Our target is the DUF4145 domain-containing protein from an unclassified Candidatus Peregrinibacteria bacterium, and our binder is an antibody Fv, a heavy-chain variable domain (HC) paired with a light-chain one (LC). No assay has been run: the structures and the outcomes alike are computed, and every effect on binding is a model's prediction. Residues are numbered sequentially along each chain.

Target sequence: MRKRILLHWEHVDLLKDPVRKVLEADKVLDQALAARGYKGSLGEKLQKAGPRFSDLDAVWRAHKLRNRIAHEPGADISASQSAAAVAAFHRAVSDLL

Starting binder, HC then LC: VH: QVQLQQSGAELVRPGTSVKISCKASGYTSTSFGIGWVKQRPGHGLEWIGDIYFSDGDTNYNEKFKGKATLTADTSSSTAYMQLSSLTSEDSAVYFCATGQPNPKYWGQGTTLTVSS VL: DIQMTQSSSSFSVSLGDRTTITCKASEDIESELAWFQQKPGNAPRLLISGASNLETGVPSRFSGSGSGKDYTLSITSLQTEDVATYYCQQSYSELDTFGGGTKLEIK

Look first at how the starting design sits. It covers a mostly helical surface of the target, rich in positive charge: Arg61, Lys64 and Arg68, with Trp60, His63, Asn67 and His71 among them. From HC, Asp55 and Asp57 both form salt bridges with target Arg61, while Tyr52 packs against it and Ser54 hydrogen-bonds to it. HC Gln100 and Pro101 lie over target Trp60 and reach Lys64. From LC, Glu32 meets target His63 and Asn67, Tyr92 meets Asn67 and His71, Glu94 pairs with Arg68, and Asp96 pairs with Lys64. This design is the incumbent to begin with, and each step is judged against the incumbent of its moment.

Q: The first step is the mutation D57G in HC. Asp57, in CDR-H2, holds a salt bridge with target Arg61 and a hydrogen bond to target Gln81. What happens when its whole side chain goes?

A: The mutant ranks better and becomes the incumbent. Gly57 keeps only a slight touch on target Arg61, and the bond to Gln81 is gone. The contacts alone don't explain a gain. At most, we can infer that this second acid was partly redundant, since HC Asp55 also pairs with Arg61.

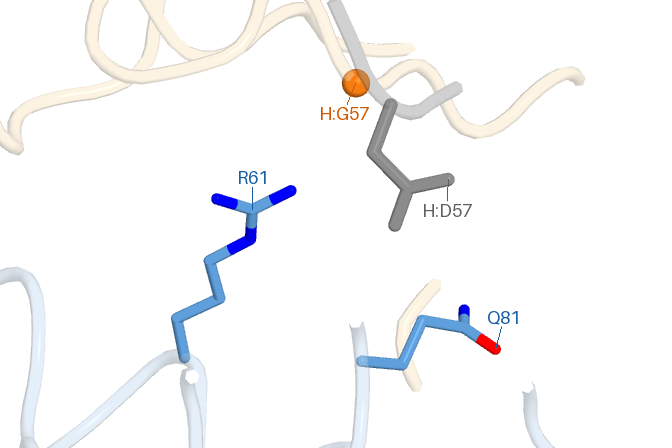
HC D57G, drawn with target residues Arg61 and Gln81; the old side chain is gray, the new one orange and the target's residues blue. Only one of the repeated predictions is pictured each time, with dashes for its possible hydrogen bonds; only those that persist from model to model count as bonds in the text.

Q: Now two LC mutations together, E32T/N53Q. Glu32, in CDR-L1, packs on target Gly43 and His63 and hydrogen-bonds to His63 and Asn67. Asn53, in CDR-L2, hydrogen-bonds to target Lys48. How much do these contacts matter?

A: Computed binding stays about level, so the incumbent stands. Thr32 only grazes target Gln47 and Trp60, and Gln53 finds no lasting partner, though LC Glu30 now packs on target Ser41. Thr is shorter than Glu and uncharged, which probably explains its lost reach. Why that costs so little is not clear from the contacts.

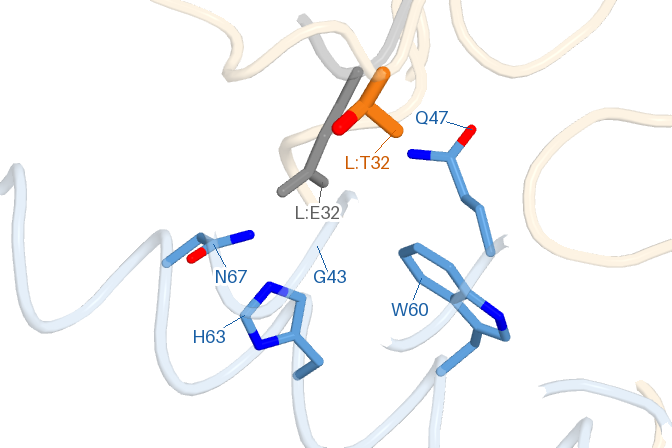
LC E32T, drawn with target residues Gly43, Gln47, Trp60, His63 and Asn67.

Q: What of G50D/Y92F in LC? Gly50, in CDR-L2, makes slight contact with target Gln47. Tyr92, in CDR-L3, packs on target Asn67 and His71, hydrogen-bonds to His71, and gives a backbone hydrogen bond to Asn67.

A: This pair is less likely to bind, by the model, and is dropped. Phe92 keeps the packing and the backbone bond but, lacking a hydroxyl, loses the bond to His71. Asp50 packs on target Glu44 and Gln47 and hydrogen-bonds to Glu44's backbone, yet places like charge beside Glu44. Either change could be the cost; the pair doesn't separate them.

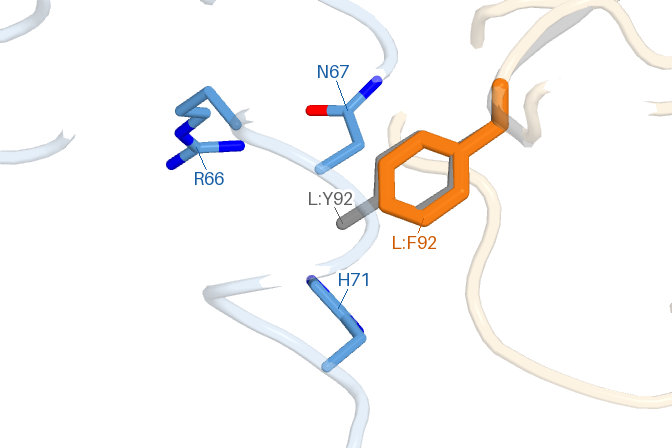
LC Y92F, drawn with target residues Arg66, Asn67 and His71.

Q: Stay in CDR-L3 for S91A/D96E. LC Ser91 lies lightly against target Lys64, and LC Asp96 holds a salt bridge with that same lysine. What do a lost hydroxyl and a longer acid do?

A: Together they are predicted to boost binding, and both are carried forward. Ala91 still lies lightly on target Lys64, Glu96 keeps the salt bridge, and LC Leu95 now packs on target Arg68. The likely reason is that negative charge opposite Lys64 is preserved, but that explains why nothing is lost better than why something is gained. Neither mutation can claim the credit alone.

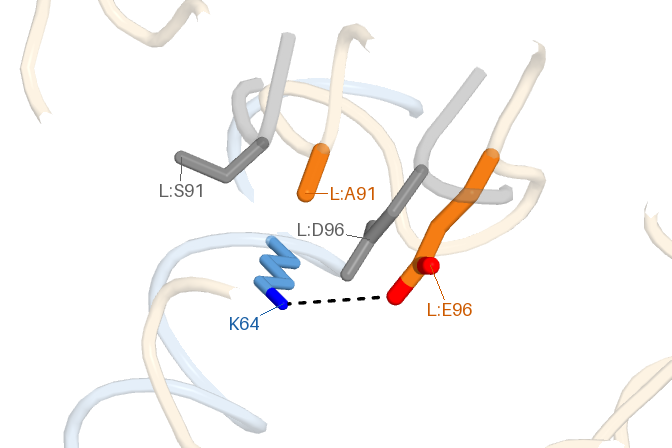
LC S91A/D96E, drawn with target residue Lys64.

Q: Next is Q100E in HC. Gln100, in CDR-H3, packs on target Asp57 and Trp60 and hydrogen-bonds to Lys64. Does a negative charge improve on a neutral side chain of nearly the same size?

A: The two rank about equal, so the incumbent keeps its Gln. Glu100 packs on the same target residues and exchanges the hydrogen bond for a salt bridge with Lys64. A plausible reading is that the new attraction to Lys64 is offset by repulsion from target Asp57.

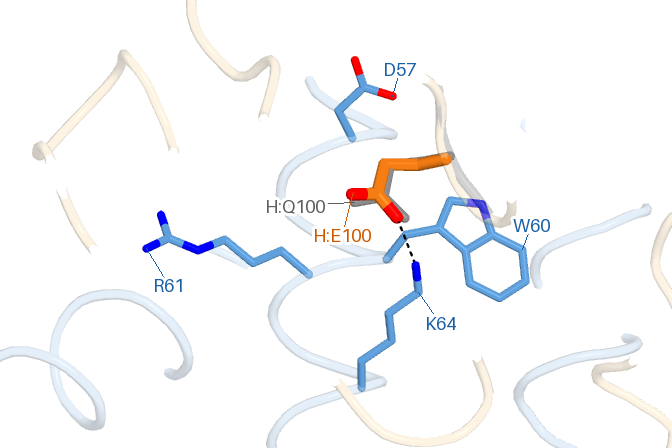
HC Q100E, drawn with target residues Asp57, Trp60, Arg61 and Lys64.

Q: Consider Y52E/P101I in HC. Tyr52, in CDR-H2, packs on target Arg61. Pro101, in CDR-H3, packs on target Trp60 and gives a backbone hydrogen bond to Lys64. Could an acid and a greasy branched residue take over?

A: Computed binding goes down, and by a large margin. The model no longer places this binder on the target with any confidence, so there are no new contacts to interpret. Glu52 might have been expected to attract Arg61, but charge alone evidently doesn't rescue the pair. Which mutation does the damage is unknown.

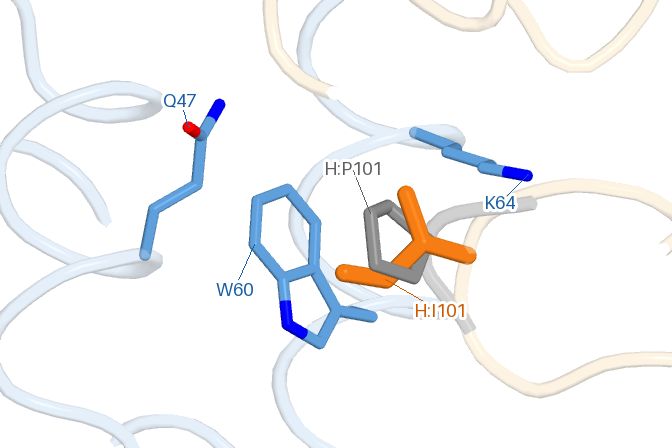
HC P101I, drawn with target residues Gln47, Trp60 and Lys64.

Q: One mutation in each chain comes next: HC Q100L with LC Y92N. HC Gln100 still packs on target Asp57 and Trp60 and bonds to Lys64; LC Tyr92 still packs on Asn67 and His71, with hydrogen bonds to both. What if one loses its polarity and the other its ring?

A: The pair ranks far worse. Leu100 merely brushes target Asp57 and Trp60, and HC Pro101 loses its backbone bond to Lys64. Asn92 retains hydrogen bonds to Asn67 and His71, but not the packing. Probably Leu fails because it offers Lys64 no polar partner, and Asn because it has no aromatic ring, though their shares can't be divided.

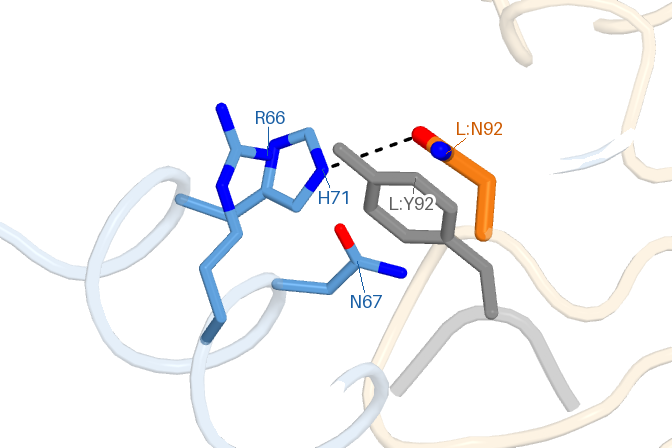
LC Y92N, drawn with target residues Arg66, Asn67 and His71.

Q: Try HC D55Y with LC E30S. HC Asp55, in CDR-H2, forms a salt bridge with target Arg61. LC Glu30, in CDR-L1, only skims target Ser41 and His71. Can a large aromatic ring replace the acid?

A: By the model, the double mutant is less likely to bind. Tyr55 packs on target Ala84 instead of pairing with Arg61, Ser30 has no stable contact, and LC Glu32 gains a hydrogen bond to target Asn67. The lost charge opposite Arg61 is the likelier cost, with the usual caution about a pair.

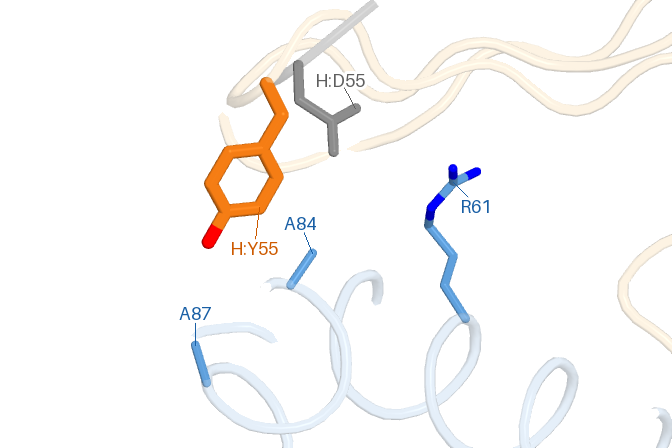
HC D55Y, drawn with target residues Arg61, Ala84 and Ala87.

Q: E94H in LC is a single mutation. Glu94, in CDR-L3, packs on target Lys64, Leu65 and Arg68 and forms a salt bridge with Arg68. What does His do there?

A: It is predicted to diminish binding. His94 still packs on target Arg68 but gives up the salt bridge and the packing on Lys64 and Leu65. A gained hydrogen bond from LC Glu32 to target Asn67 doesn't make up for it. The probable reason is simple: two positive neighbors favor an acid, and His is not one.

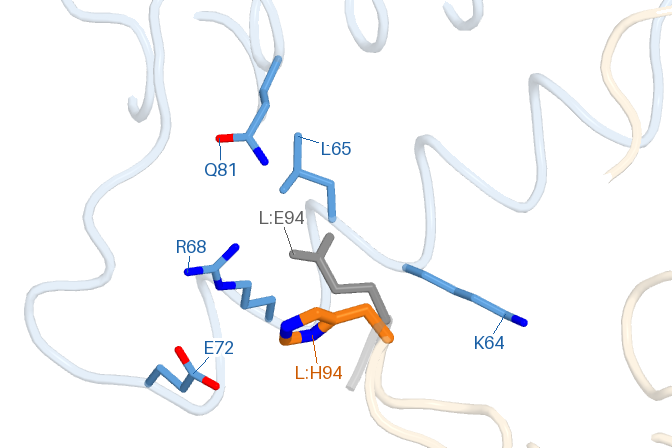
LC E94H, drawn with target residues Lys64, Leu65, Arg68, Glu72 and Gln81.

Q: Back to HC Asp55 and its salt bridge with target Arg61, now with D55N, alongside L95M in LC. LC Leu95 packs on target Arg68. Is a neutral near-copy of Asp enough?

A: The incumbent survives again; this pair ranks worse. Neither Asn55 nor Met95 keeps a steady contact. HC Asp50 picks up a salt bridge with Arg61 and HC Tyr52 a hydrogen bond to target Asp55, without restoring the rank. Asn is about the size of Asp but uncharged, so charge probably matters at HC 55, although L95M may contribute.

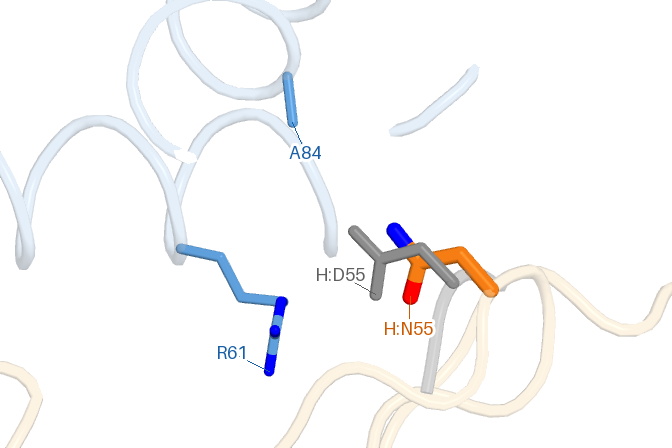
HC D55N, drawn with target residues Arg61 and Ala84.

Q: What does S93G do in LC? Ser93, in CDR-L3, sits lightly against target Lys64 and Arg68, so only a small side chain is at stake.

A: Computed binding goes down even so. Gly93 still skims Lys64, but HC Pro101 loses its backbone bond to that lysine and LC Leu95 no longer packs on Arg68. New packing by HC Phe32 on target Asp57 and by HC Pro101 on Gln47 doesn't compensate. The harm seems to come through these neighbors more than through Ser93's own slight contact.

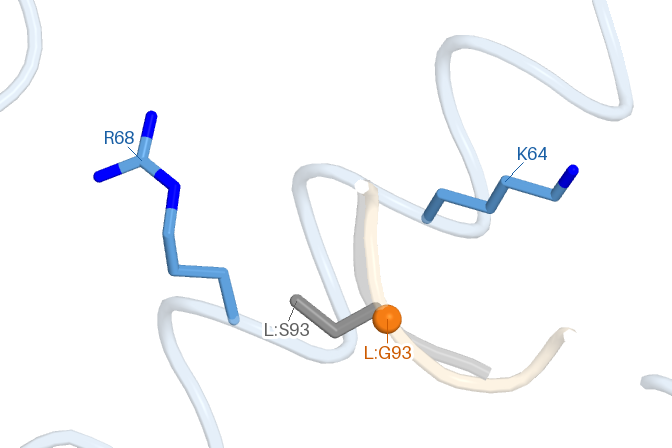
LC S93G, drawn with target residues Lys64 and Arg68.

Q: Can His serve at two central positions at once? The step is HC P101H with LC Y92H. Pro101 packs on target Trp60 and makes its backbone bond to Lys64; Tyr92 packs on and bonds to Asn67 and His71.

A: This pair, too, ranks worse. His92 keeps the packing and hydrogen bonds to both Asn67 and His71, so its own contacts don't account for the loss. His101 still packs on Trp60 but loses the backbone bond to Lys64, and HC Gln100 lets go of Asp57, Trp60 and Lys64. That loosened grip around Lys64 is the likeliest reason.

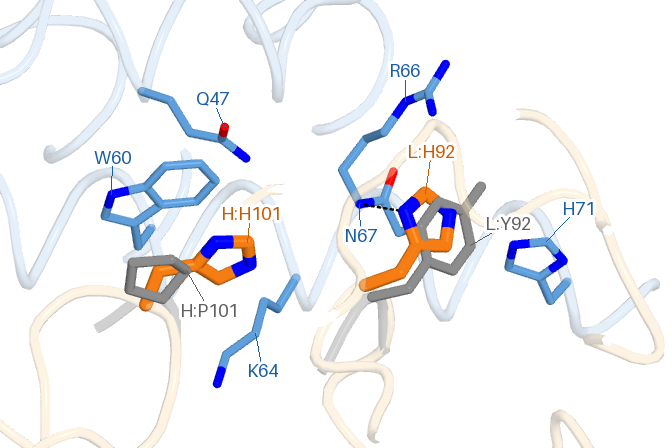
HC P101H and LC Y92H, drawn with target residues Gln47, Trp60, Lys64, Arg66, Asn67 and His71.

Q: LC Glu30 returns, this time alone, as E30T. It makes only slight contact with target Ser41 and His71. Does its charge count for anything?

A: Hardly, it seems: the mutant ranks about even, and the incumbent is unchanged. Thr30 lightly touches target Ser41 and Glu44, and LC Ser31 now packs on Glu44. A side chain with so little contact probably has little to lose.

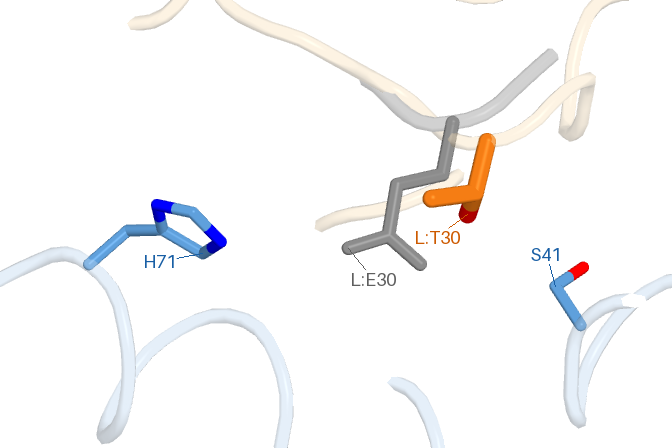
LC E30T, drawn with target residues Ser41 and His71.

Q: LC Gly50, lightly touching target Gln47, is now changed alone, by G50N. Would a neutral polar side chain find a use here?

A: It finds contacts, but is less likely to bind, by the model. Asn50 hydrogen-bonds to and packs on target Gln47, and LC Glu32 gains a bond to Asn67. Since Asn carries no charge, like charge near Glu44 can't be the whole story at this position. Added size may be the shared problem, though the contacts don't show why.

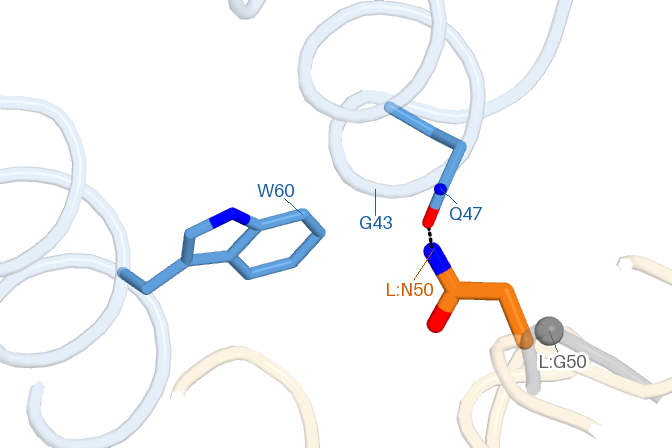
LC G50N, drawn with target residues Gly43, Gln47 and Trp60.

Q: And A91M in LC? Ala91, carried forward earlier, rests lightly on target Lys64. Is there anything to win by filling more space?

A: Met is predicted to diminish binding. It does pack on Lys64, and LC Asn53 gains a hydrogen bond to target Gln47, so the contact picture looks richer while the rank falls. Perhaps the site simply has little room for a long side chain.

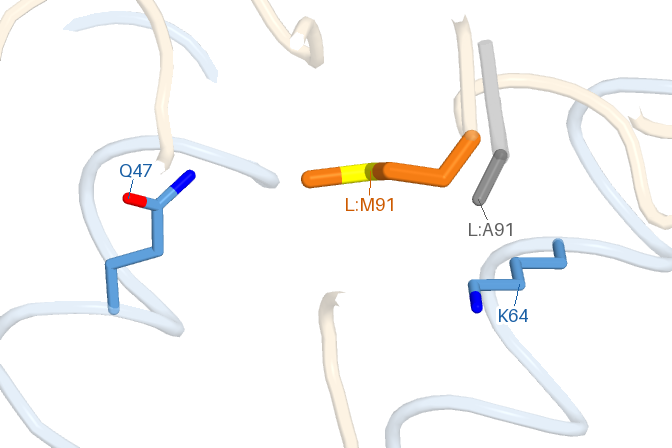
LC A91M, drawn with target residues Gln47 and Lys64.

Q: Next, HC S31N with LC L95A. HC Ser31, in CDR-H1, hydrogen-bonds to target Asp55; LC Leu95 packs on target Arg68. One side chain grows, the other shrinks. What is the net effect?

A: The net effect is a worse rank. Asn31 keeps the hydrogen bond to target Asp55 and packs on it as well, whereas Ala95 has no steady contact and LC Glu94 stops packing on Arg68. The loss around Arg68 looks the more probable cause, Ala being too small to replace Leu, but the pair leaves that open.

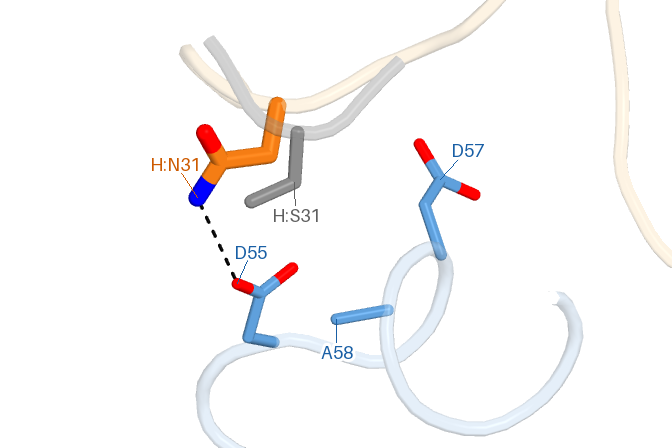
HC S31N, drawn with target residues Asp55, Asp57 and Ala58.

Q: Staying in CDR-H1, take S29K in HC. Ser29 just reaches target Asp55. Might a positive charge pair with that acid?

A: No such pairing appears, and computed binding is practically unchanged, so Ser29 stays. Lys29 has no steady contact with the target. Opposite charges help only when they meet, and here they apparently don't.

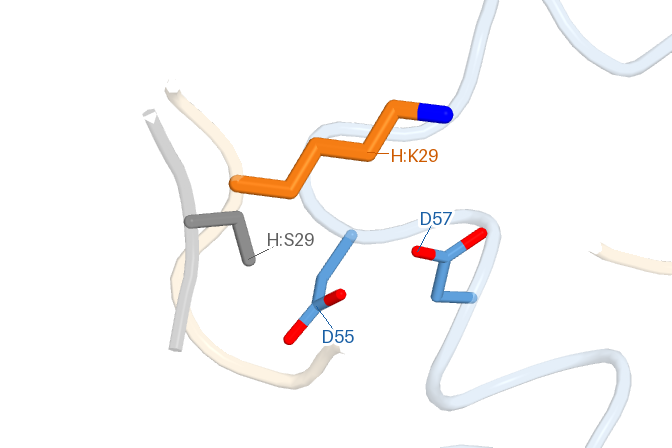
HC S29K, drawn with target residues Asp55 and Asp57.

The overall best is therefore the starting design with HC D57G and LC S91A/D96E, and the model ranks it far better than the start.

Final binder, HC then LC: VH: QVQLQQSGAELVRPGTSVKISCKASGYTSTSFGIGWVKQRPGHGLEWIGDIYFSDGGTNYNEKFKGKATLTADTSSSTAYMQLSSLTSEDSAVYFCATGQPNPKYWGQGTTLTVSS VL: DIQMTQSSSSFSVSLGDRTTITCKASEDIESELAWFQQKPGNAPRLLISGASNLETGVPSRFSGSGSGKDYTLSITSLQTEDVATYYCQQAYSELETFGGGTKLEIK

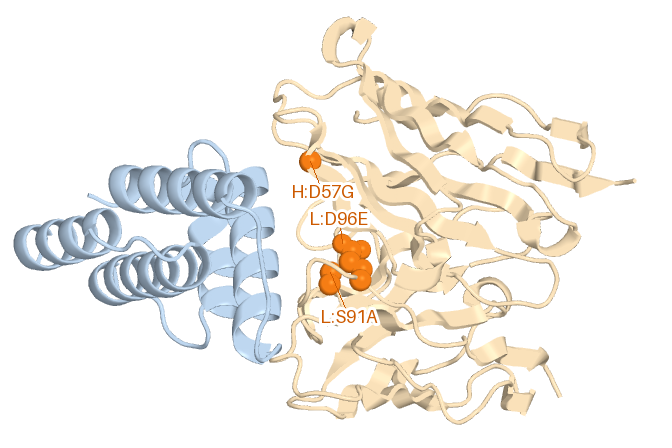
The whole final complex, with the target in pale blue, the binder in pale orange and the side chains that differ from the start as orange spheres.

What, then, does this target want from a binder? The predictions favor acids placed against its positive helical surface: Glu at LC 94 for Arg68, an acid at LC 96 for Lys64, and Asp at HC 55 for Arg61. The evidence is cleanest at LC 94, where the mutation was tested alone; at HC 55, both replacements came with partners. More acid is not always better, as removing HC Asp57 shows.

Around Trp60 and Lys64, HC 100 accepts Gln or Glu, while greasy Leu appears unsuitable. Pro is favored at HC 101, and Tyr at LC 92, where Phe, Asn and His all belonged to losing pairs. Leu at LC 95 also looks worth keeping, with the same reservation.

Small residues suit LC 50 and LC 91, and Ser is preferred to Gly at LC 93. HC 29 and LC 30 seem tolerant, so they offer little leverage. Above all, avoid judging a mutation by its contacts alone: Asn50 and Met91 in LC both gained contacts and still ranked worse.